# Redesigning a minibinder for a DUF2147 domain-containing protein

The target is a DUF2147 domain-containing protein from Burkholderiales.

Target sequence: MRNLLLILLLAAGAARADADPRGLWLTASGNLEVRVAPCGAALCGKVARVIANQSMSRPGEAMAADAQPAQEGMDVLSDFLPSERETQPDGRSAVTEWRGRIFNRENGKTYDCLMSLGPTGELKLRAYVGLPLFGRTQTWQRVPGASQ

Starting binder sequence: MKLTLEELKRMYAEDPDYPDDLSEVIRFFRKNKGMSEERQQKLLERAHALYLRFKASKRKDFFA

This is the structural model for those sequences.
């Protein structure tokens, strides 16, 4: 008696998701939700919702009086283009880092910035001057898109 | 003064305001290992000077 056990194997390599920074993100300060989406060949981030207006450099304090007010549609992330690729376990090349610009509305300055996904799916943003080693990293948390 | 991996590590240990991610120091030397040591130093010195001016400003902050 032959038992033909037809195991429907899902392609394990196809189940591994590449890094995808697109979507809705809560900023490190908790002030804003920012939507990351295509803008031409690049990725950009625009304010989707204003939640609060606390200082980003001095947690718990009021936003600087001369800060640019946040509003829906304001540019925060701009011109993020692929800057690193890695060969995945299945042999494909996938983008693992983007390089672009980040706007700090509290001080009115724009910085060079690296963007990547962290191990738990957080958005890692490293703003810097000159070279990335002269910079600091902040993390944004993904806002769930839907209830179950 | 030479900005080597060892000197940058020392700066990390001694200055709490210095860059917070040693992996980016290692990355610089990895990505530029084909560049002459002299050119590496010119890049580092220029970038370090920009960073020092940023640290000296009253409105130093990267965060959005």
């Amino acid at each position: 008696m032959r038992n033909l056990l037809l195991i429907l194997l899902l392609a394990a390599g196809a189940a591994r998701a590449d890094a995808d920074p697109r979507g809705l993100w809560l900023t490190a300060s908790g002030n804003l939700e920012v939507r990351v989406a295509p803008c031409g060949a690049a990725l950009c981030g625009k304010v989707a919702r204003v939640i609060a207006n606390q200082s980003m450099s001095r947690p718990g304090e009021a936003m600087a009086a001369d800060a640019q007010p946040a509003q829906e549609g304001m540019d925060v992330l701009s011109d993020f283009l692929p800057s690193e690729r890695e060969t995945q376990p299945d042999g494909r090349s996938a983008v693992t880092e983007w390089r672009g610009r980040i706007f700090n509305r509290e001080n009115g300055k724009t910085y060079d910035c690296l963007m990547s996904l962290g191990p738990t799916g957080e958005l890692k943003l490293r703003a810097y001057v000159g070279l990335p080693l002269f910079g600091r990293t902040q993390t944004w948390q993904r806002v769930p898109g839907a209830s179950q | 003064m030479k900005l080597t991996l060892e000197e940058l590590k020392r700066m990390y240990a001694e200055d709490p305001d210095y860059p917070d991610d040693l992996s980016e120091v290692i990355r610089f030397f990895r990505k530029n290992k084909g560049m002459s040591e002299e050119r590496q130093q010119k890049l580092l010195e220029r970038a370090h000077a920009l960073y020092l001016r940023f640290k000296a400003s009253k409105r130093k902050d990267f965060f959005a």

Nothing here is measured in a lab: every structure and every mutation's effect is a computational prediction.

## Round 1: D21->T

Introducing D21->T into the binder sharply decreases its predicted affinity for the target. D21 sits in the binder's second helix and only grazes the target's R126 and T137. With threonine there, the binder can no longer be placed with any confidence. The mutation removes a negative charge near an arginine, but such faint contacts don't explain so large an effect.

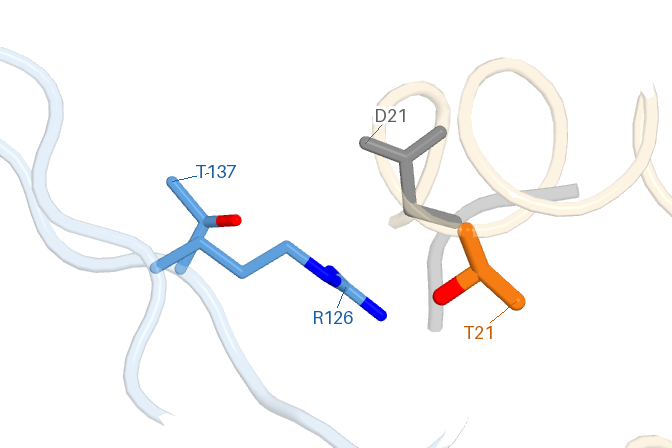
D21->T beside the target's R126 and T137, with the old side chain in gray, the new one in orange and target residues in blue. Only one of the repeated predictions is pictured each time, with dashes for its possible hydrogen bonds; the text goes by what most predictions agree on, which may be fewer bonds.

## Round 2: H48->F + F63->Y

The H48->F + F63->Y variant is predicted to associate with the target more readily than the parent. H48, in the third helix, rests against the target's F134, while F48 finds no consistent partner. In the binder's tail, F63 lies against the target's R136 and Q138 and makes a backbone hydrogen bond to N104. Y63 only brushes A28, M56, R136 and Q138.

The gain may come from a shift in the whole pose. The binder's Y18 moves from the target's F134 to R136, P19 leaves L133 and F134, D20 reaches T137, and D21 forms a salt bridge with R126. Neither mutation can be credited alone, and both go into the new parent.

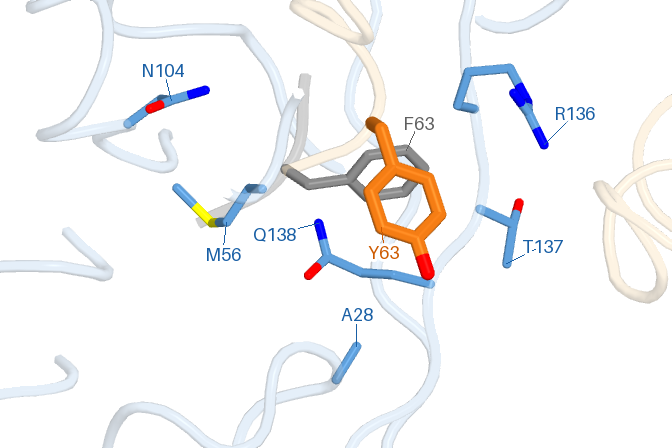
F63->Y with the target's A28, M56, N104, R136, T137 and Q138.

## Round 3: D21->W + K58->S

Predicted binding after D21->W + K58->S deteriorates badly. In this parent, D21 forms salt bridges with the target's R126 and R136 and a hydrogen bond to the backbone of T137. Tryptophan gives these up and leans on L133, while the binder's D15 and D17 take over the arginines. K58, in the tail, hardly meets the target's S57, and serine makes no lasting contact. A bulky ring in a polar spot is the likelier culprit, though the pair isn't separated.

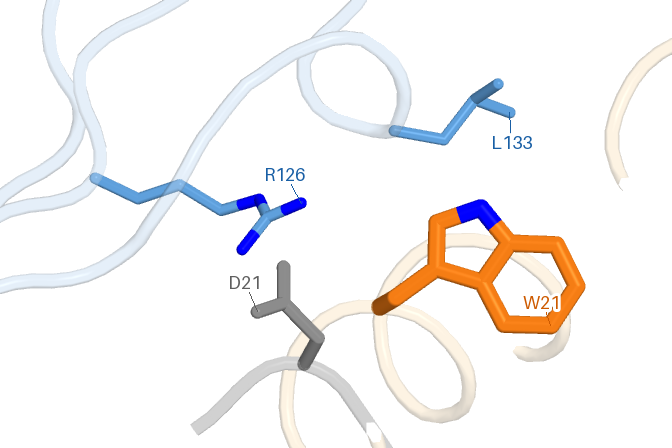
D21->W near the target's R126 and L133, with the old binder laid onto the new pose.

## Round 4: K31->R

Swapping in K31->R greatly lowers the binder's predicted affinity. From the second helix, K31 forms salt bridges with the target's E84 and E97, but arginine keeps only E84. The charge is the same, so the broader guanidinium group may fit this acidic patch less well, although that contact change seems small for such a drop.

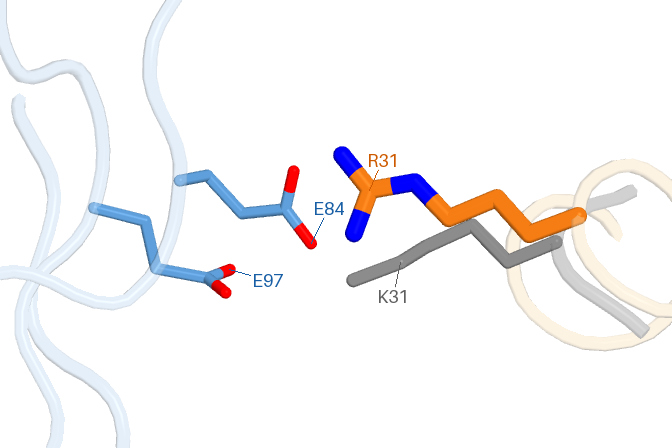
K31->R with the target's E84 and E97.

## Round 5: F28->Y

The F28->Y variant is expected to bind far less readily than the parent. F28, also in the second helix, nestles against L131 and L133 on a hydrophobic loop of the target. Tyrosine keeps L133 but trades L131 for P132. Its hydroxyl is probably unwelcome among the leucines, and new polar contacts, from the binder's D20 to the target's K124 and from D21 to T137, don't compensate.

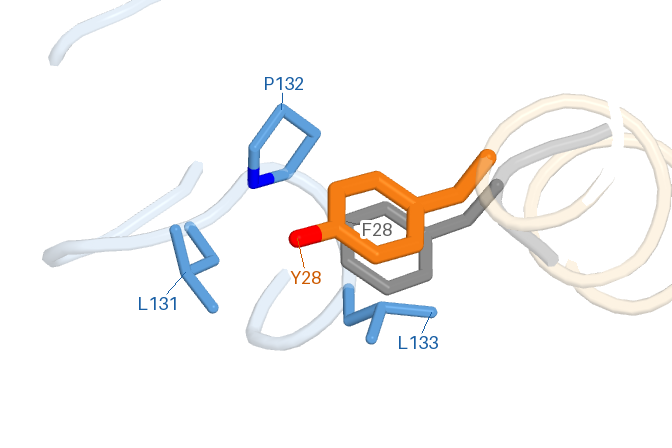
F28->Y beside the target's L131, P132 and L133.

## Round 6: Y18->E + F62->L

With Y18->E + F62->L, modelled binding deteriorates steeply. In the parent, Y18 lies against the target's R136, and F62 in the tail sits among Y111, V129 and R136. The variant has no reliable docked position, so there are no new contacts to read. Both aromatic rings disappear at once, and this round cannot say which matters more.

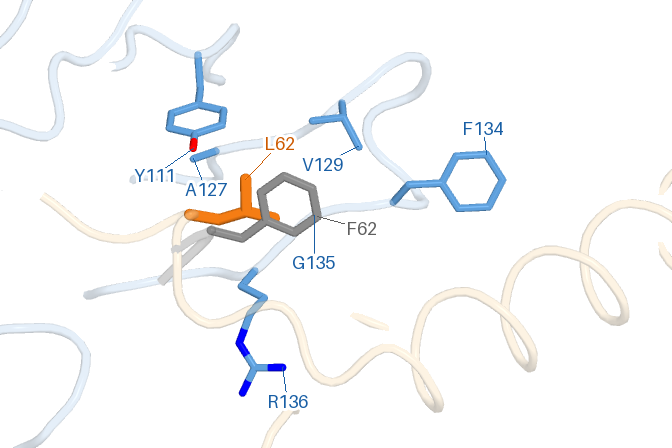
F62->L with the target's Y111, A127, V129, F134, G135 and R136.

## Round 7: D61->S

Putting D61->S into the binder increases its predicted affinity. D61, in the tail, holds the target's Y111 only through a backbone hydrogen bond. Serine tucks against M56 and S57, hydrogen bonds to the M56 backbone and uses its own backbone to bond with N104. A small, neutral side chain plausibly suits a spot where the starting design puts aspartate near the target's acidic E106.

The pose shifts too. The binder's L8 and Y18 meet the target's F134 and Y12 bonds to the L133 backbone, while Y18 and D21 stop resting on R136 and D20 leaves T137. This variant becomes the parent.

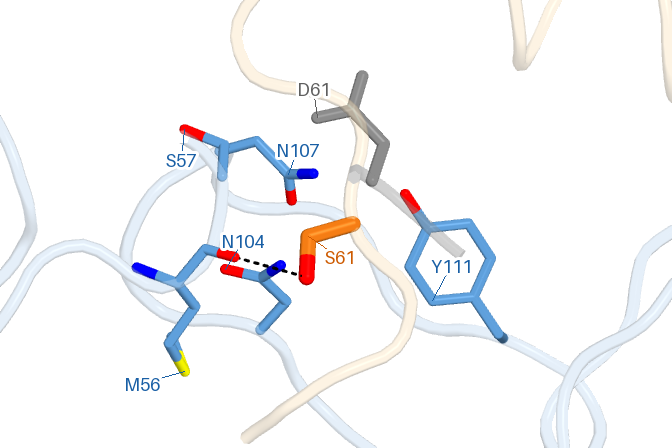
D61->S with the target's M56, S57, N104, N107 and Y111.

## Round 8: D17->G

The D17->G variant is predicted to associate much less readily than the parent. Position 17, in the loop before the second helix, just skims the target's R136 with either residue. Yet the binder moves, and the contacts that L8, Y12 and Y18 have just gained with the target's L133 and F134 vanish. Glycine may loosen a loop that helps position those residues.

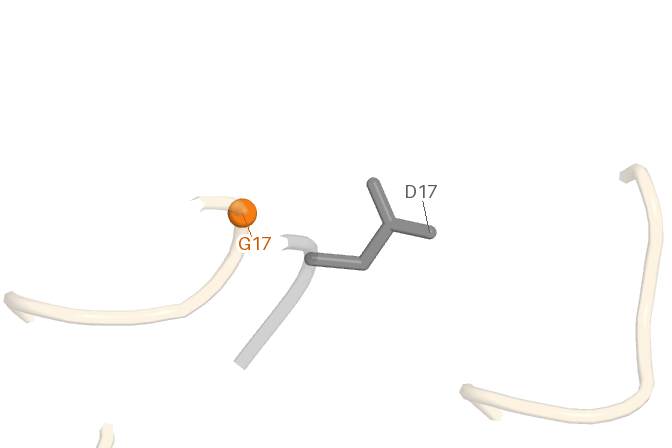
D17->G, with the old binder laid onto the new pose and no target residue close enough to draw.

## Round 9: R27->H + Y63->Q

Computed binding after R27->H + Y63->Q falls a long way. R27, in the second helix, forms salt bridges with the target's E84 and E97. Histidine, shorter and mostly neutral, loses steady contact altogether. Q63 keeps the tyrosine's contact with the target's M56 and its backbone bond to N104, but lets go of A28 and Q138. The lost charge pairing is a plausible cause, though both mutations may contribute.

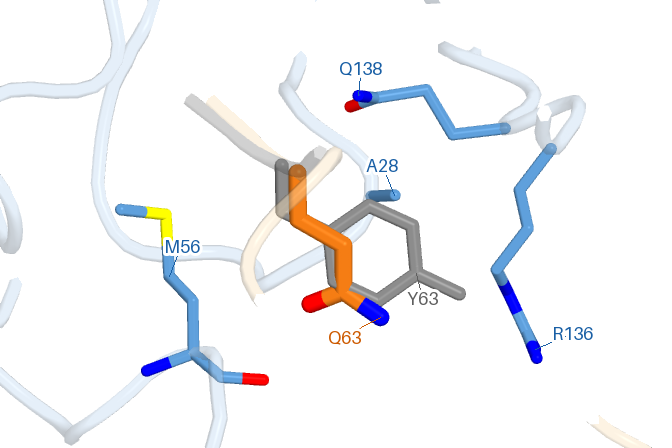
Y63->Q with the target's A28, M56, R136 and Q138.

## Round 10: L50->I + F62->W

Introducing L50->I + F62->W decreases predicted affinity. L50, in the third helix, touches the target's V129, and isoleucine doesn't hold that contact. F62 fills a site formed by the target's Y111, A127, Y128, G135 and R136, with a backbone hydrogen bond to Q138. Tryptophan reaches V129 but loses Y128, G135 and that bond, and its neighbor S61 comes away from the target's M56. The larger ring may sit poorly here, but its effect isn't isolated.

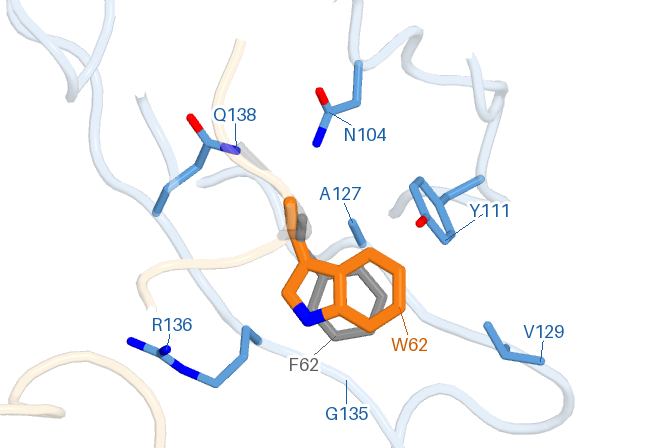
F62->W with the target's N104, Y111, A127, V129, G135, R136 and Q138.

## Round 11: A47->I

The A47->I variant is modelled as binding far less readily than the parent. A47 lets the third helix lie close against the target's G130, L131 and F134. With isoleucine, no trustworthy complex emerges. There is probably room for little more than a methyl group, so extra hydrophobic bulk would push the surfaces apart.

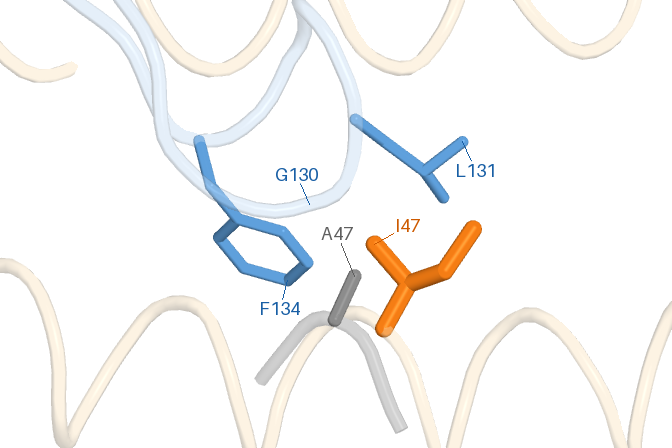
A47->I near the target's G130, L131 and F134, with the variant laid onto the earlier design's pose.

## Round 12: F62->L

Predicted binding after F62->L alone deteriorates. Leucine still meets the target's Y111, A127, G135 and R136, but loses Y128 and the backbone bond to Q138. The binder's S61 trades its hydrogen bond to the target's M56 for backbone bonds to N107 and Y111. Phenylalanine's flat ring seems to fill this site better and keep the tail seated.

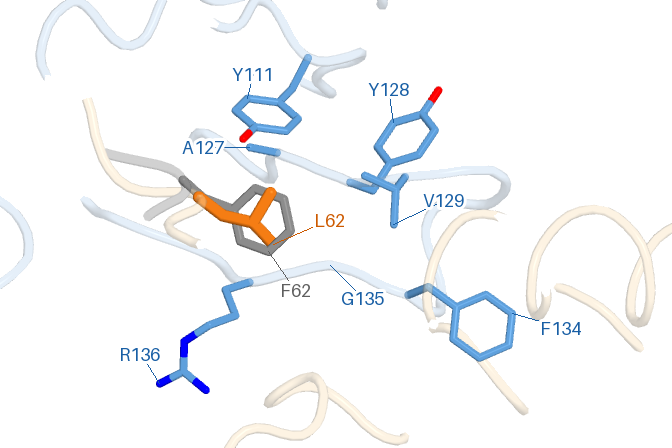
F62->L with the target's Y111, A127, Y128, V129, F134, G135 and R136.

## Round 13: D21->T + E24->Q

Adding D21->T + E24->Q raises the binder's predicted affinity. In this parent D21 is again only marginally in touch with the target's R126 and T137, whereas T21 hydrogen bonds to R126. A helical turn away, Q24 lies against R126, P132 and L133 just as E24 does. The binder's Y18 leaves F134, and D17 now forms a salt bridge with R126, rests on R136 and bonds to the T137 backbone.

Thinning out the binder's cluster of acids may let D17 engage the arginine. D21->T also appears in round 1, but both the parent and the accompanying mutation differ here, so the credit can't be divided. Both mutations carry forward.

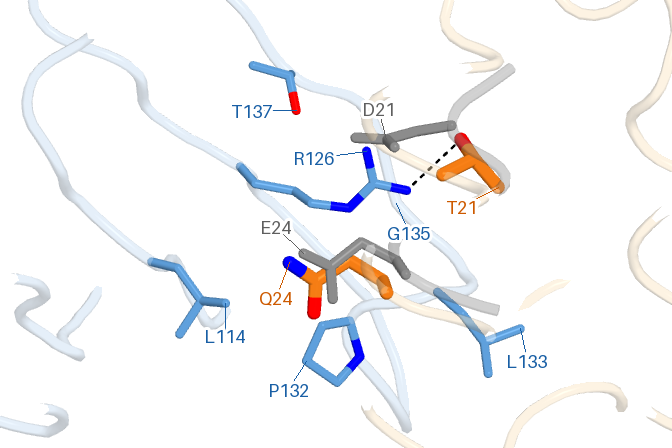
E24->Q and D21->T with the target's L114, R126, P132, L133, G135 and T137.

## Round 14: D17->G + F62->L

The D17->G + F62->L variant is predicted to associate far less readily than the parent. Glycine gives up all of D17's hold on the target's R126, R136 and T137. L62 leaves the site around Y111 for A28, S29 and M56. The pose shifts, and the binder's T21 loses its bond to R126. Each mutation is unfavorable alone in an earlier parent, so both likely contribute.

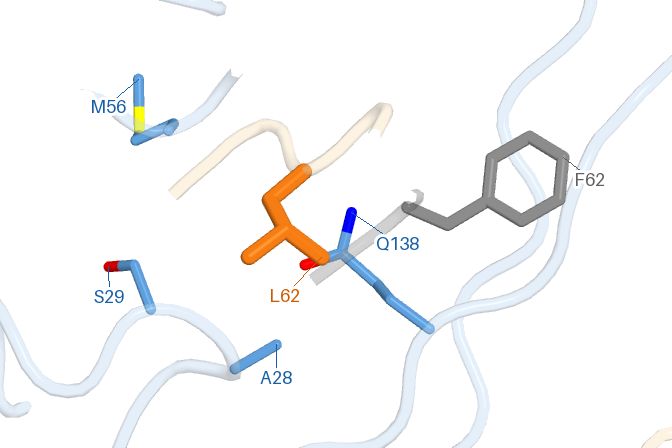
F62->L near the target's A28, S29, M56 and Q138, with the old binder laid onto the new pose.

## Round 15: L43->F + R59->T

With L43->F + R59->T, computed binding deteriorates. L43, in the third helix, scarcely reaches the target's L131, and phenylalanine makes fuller contact. In the tail, T59 keeps the arginine's backbone bond to the target's N107 but loses its salt bridge with D66 and its contact with the target's A64. That loss may outweigh the added packing, though neither mutation is tested alone.

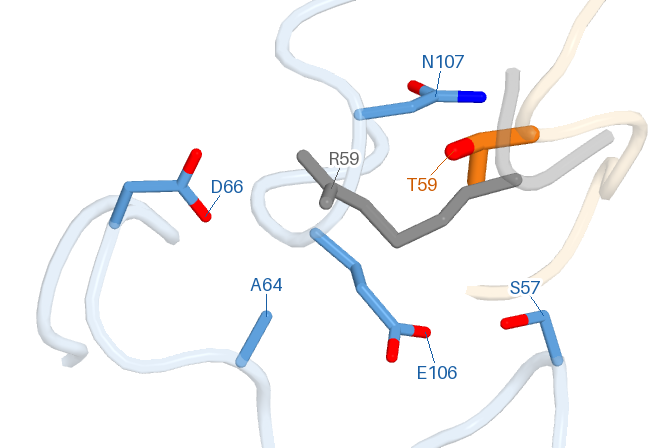
R59->T with the target's S57, A64, D66, E106 and N107.

## Round 16: Y18->D

Introducing Y18->D leaves predicted affinity essentially unchanged. Y18, at the start of the second helix, has no stable target contact in this parent. Aspartate forms a salt bridge with the target's R126, rests on R136 and bonds to the T137 backbone, but the binder's D17 loses those same contacts. One acid appears simply to replace another, and the parent is kept.

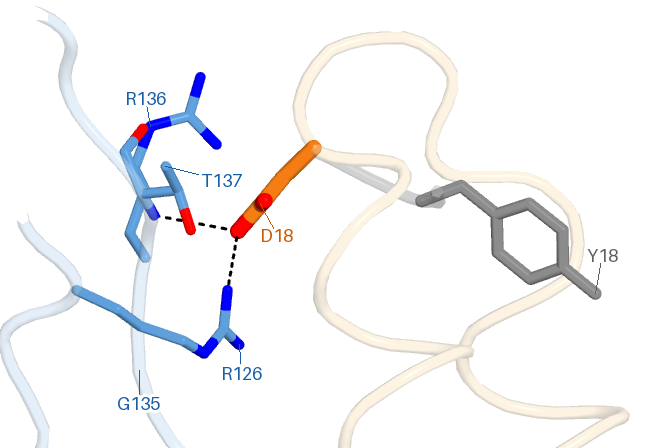
Y18->D with the target's R126, G135, R136 and T137.

## Round 17: L50->E

The L50->E variant is expected to bind about as readily as the parent. L50 only brushes the target's V129 and G130 here, while glutamate lies along V129 and hydrogen bonds to the G130 backbone. The new bond may just repay the cost of partly shielding a charge from water. The parent keeps its leucine.

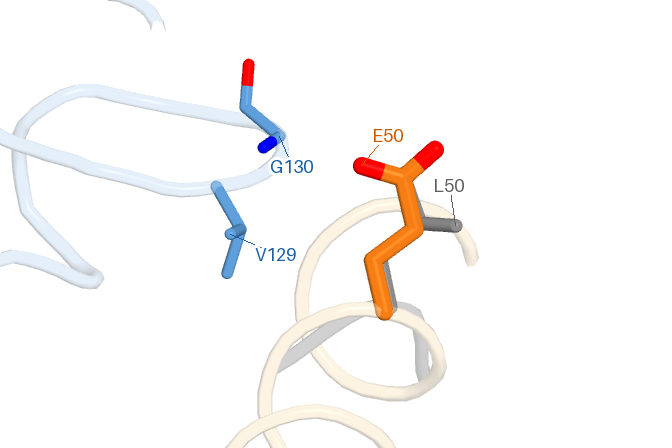
L50->E beside the target's V129 and G130.

## Round 18: L43->I

Modelled binding after L43->I deteriorates sharply. Leucine's light touch on the target's L131 becomes an equally light one on L133 and F134. The larger changes are nearby: the binder's A47 loses G130 and L131, and V25 loses L133. Isoleucine branches next to the backbone, which may disturb how the third helix sits against the target's loop.

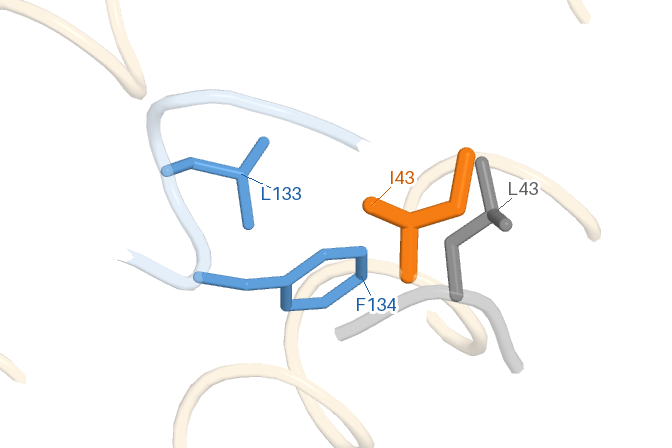
L43->I near the target's L133 and F134, with the old binder laid onto the new pose.

## Round 19: V25->I

Introducing V25->I increases the binder's predicted affinity. Valine and isoleucine at this second-helix position both rest against the target's L133, so the contacts show no clear reason. The extra carbon may make for a snugger hydrophobic fit. The mutation is kept.

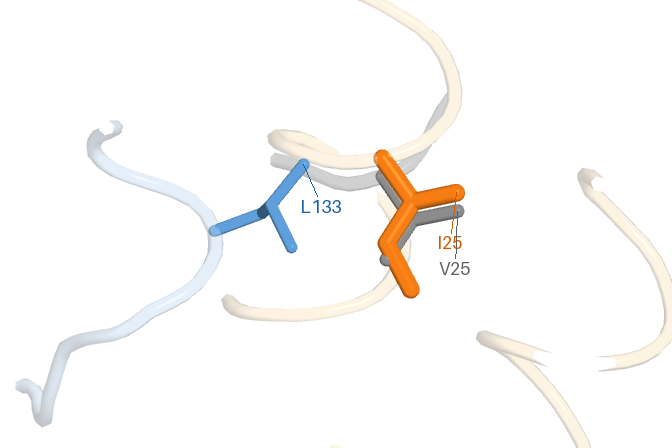
V25->I beside the target's L133.

## The resulting design

The best design carries D21->T + E24->Q + V25->I + H48->F + D61->S + F63->Y. It is predicted to bind far better than the starting binder, with a confidently modelled interface.

Final binder sequence: MKLTLEELKRMYAEDPDYPDTLSQIIRFFRKNKGMSEERQQKLLERAFALYLRFKASKRKSFYA

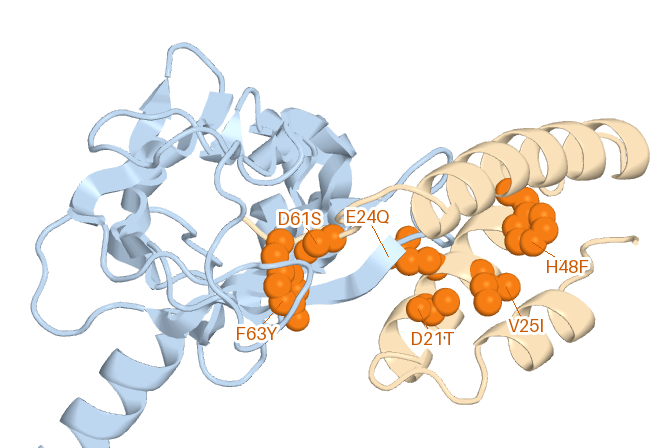
The whole final complex, with the target in pale blue, the binder in pale orange and side chains that differ from the start as orange spheres.

## What this target wants from a binder

The predictions favor a close hydrophobic fit around the target's loop from V129 to F134. The binder supplies it with L8, Y12, I25, F28, A47, F48, Y51 and F54. Isoleucine is preferred to valine at 25, phenylalanine to tyrosine at 28, and little alanine to isoleucine at 47. Position 50 tolerates glutamate, while isoleucine at 43 is best avoided.

Around that patch, the predictions favor well-placed charges. The binder's R27 and K31 face the target's acidic E84 and E97, with lysine preferred to arginine at 31. R59 pairs with the target's D66, and D20 with K124. The target's R126 suits an aspartate at binder position 17 or 18, with neutral T21 and Q24 alongside in the best design. A further acid there adds nothing, and glycine at 17 is disfavored.

In the tail, the predictions favor a small, neutral serine at 61 and phenylalanine at 62, in the site lined by the target's Y111, A127 and R136. Every variant that replaces F62 is predicted to bind less well. Y63 lies beside the target's M56 and Q138, though its benefit is seen only together with F48.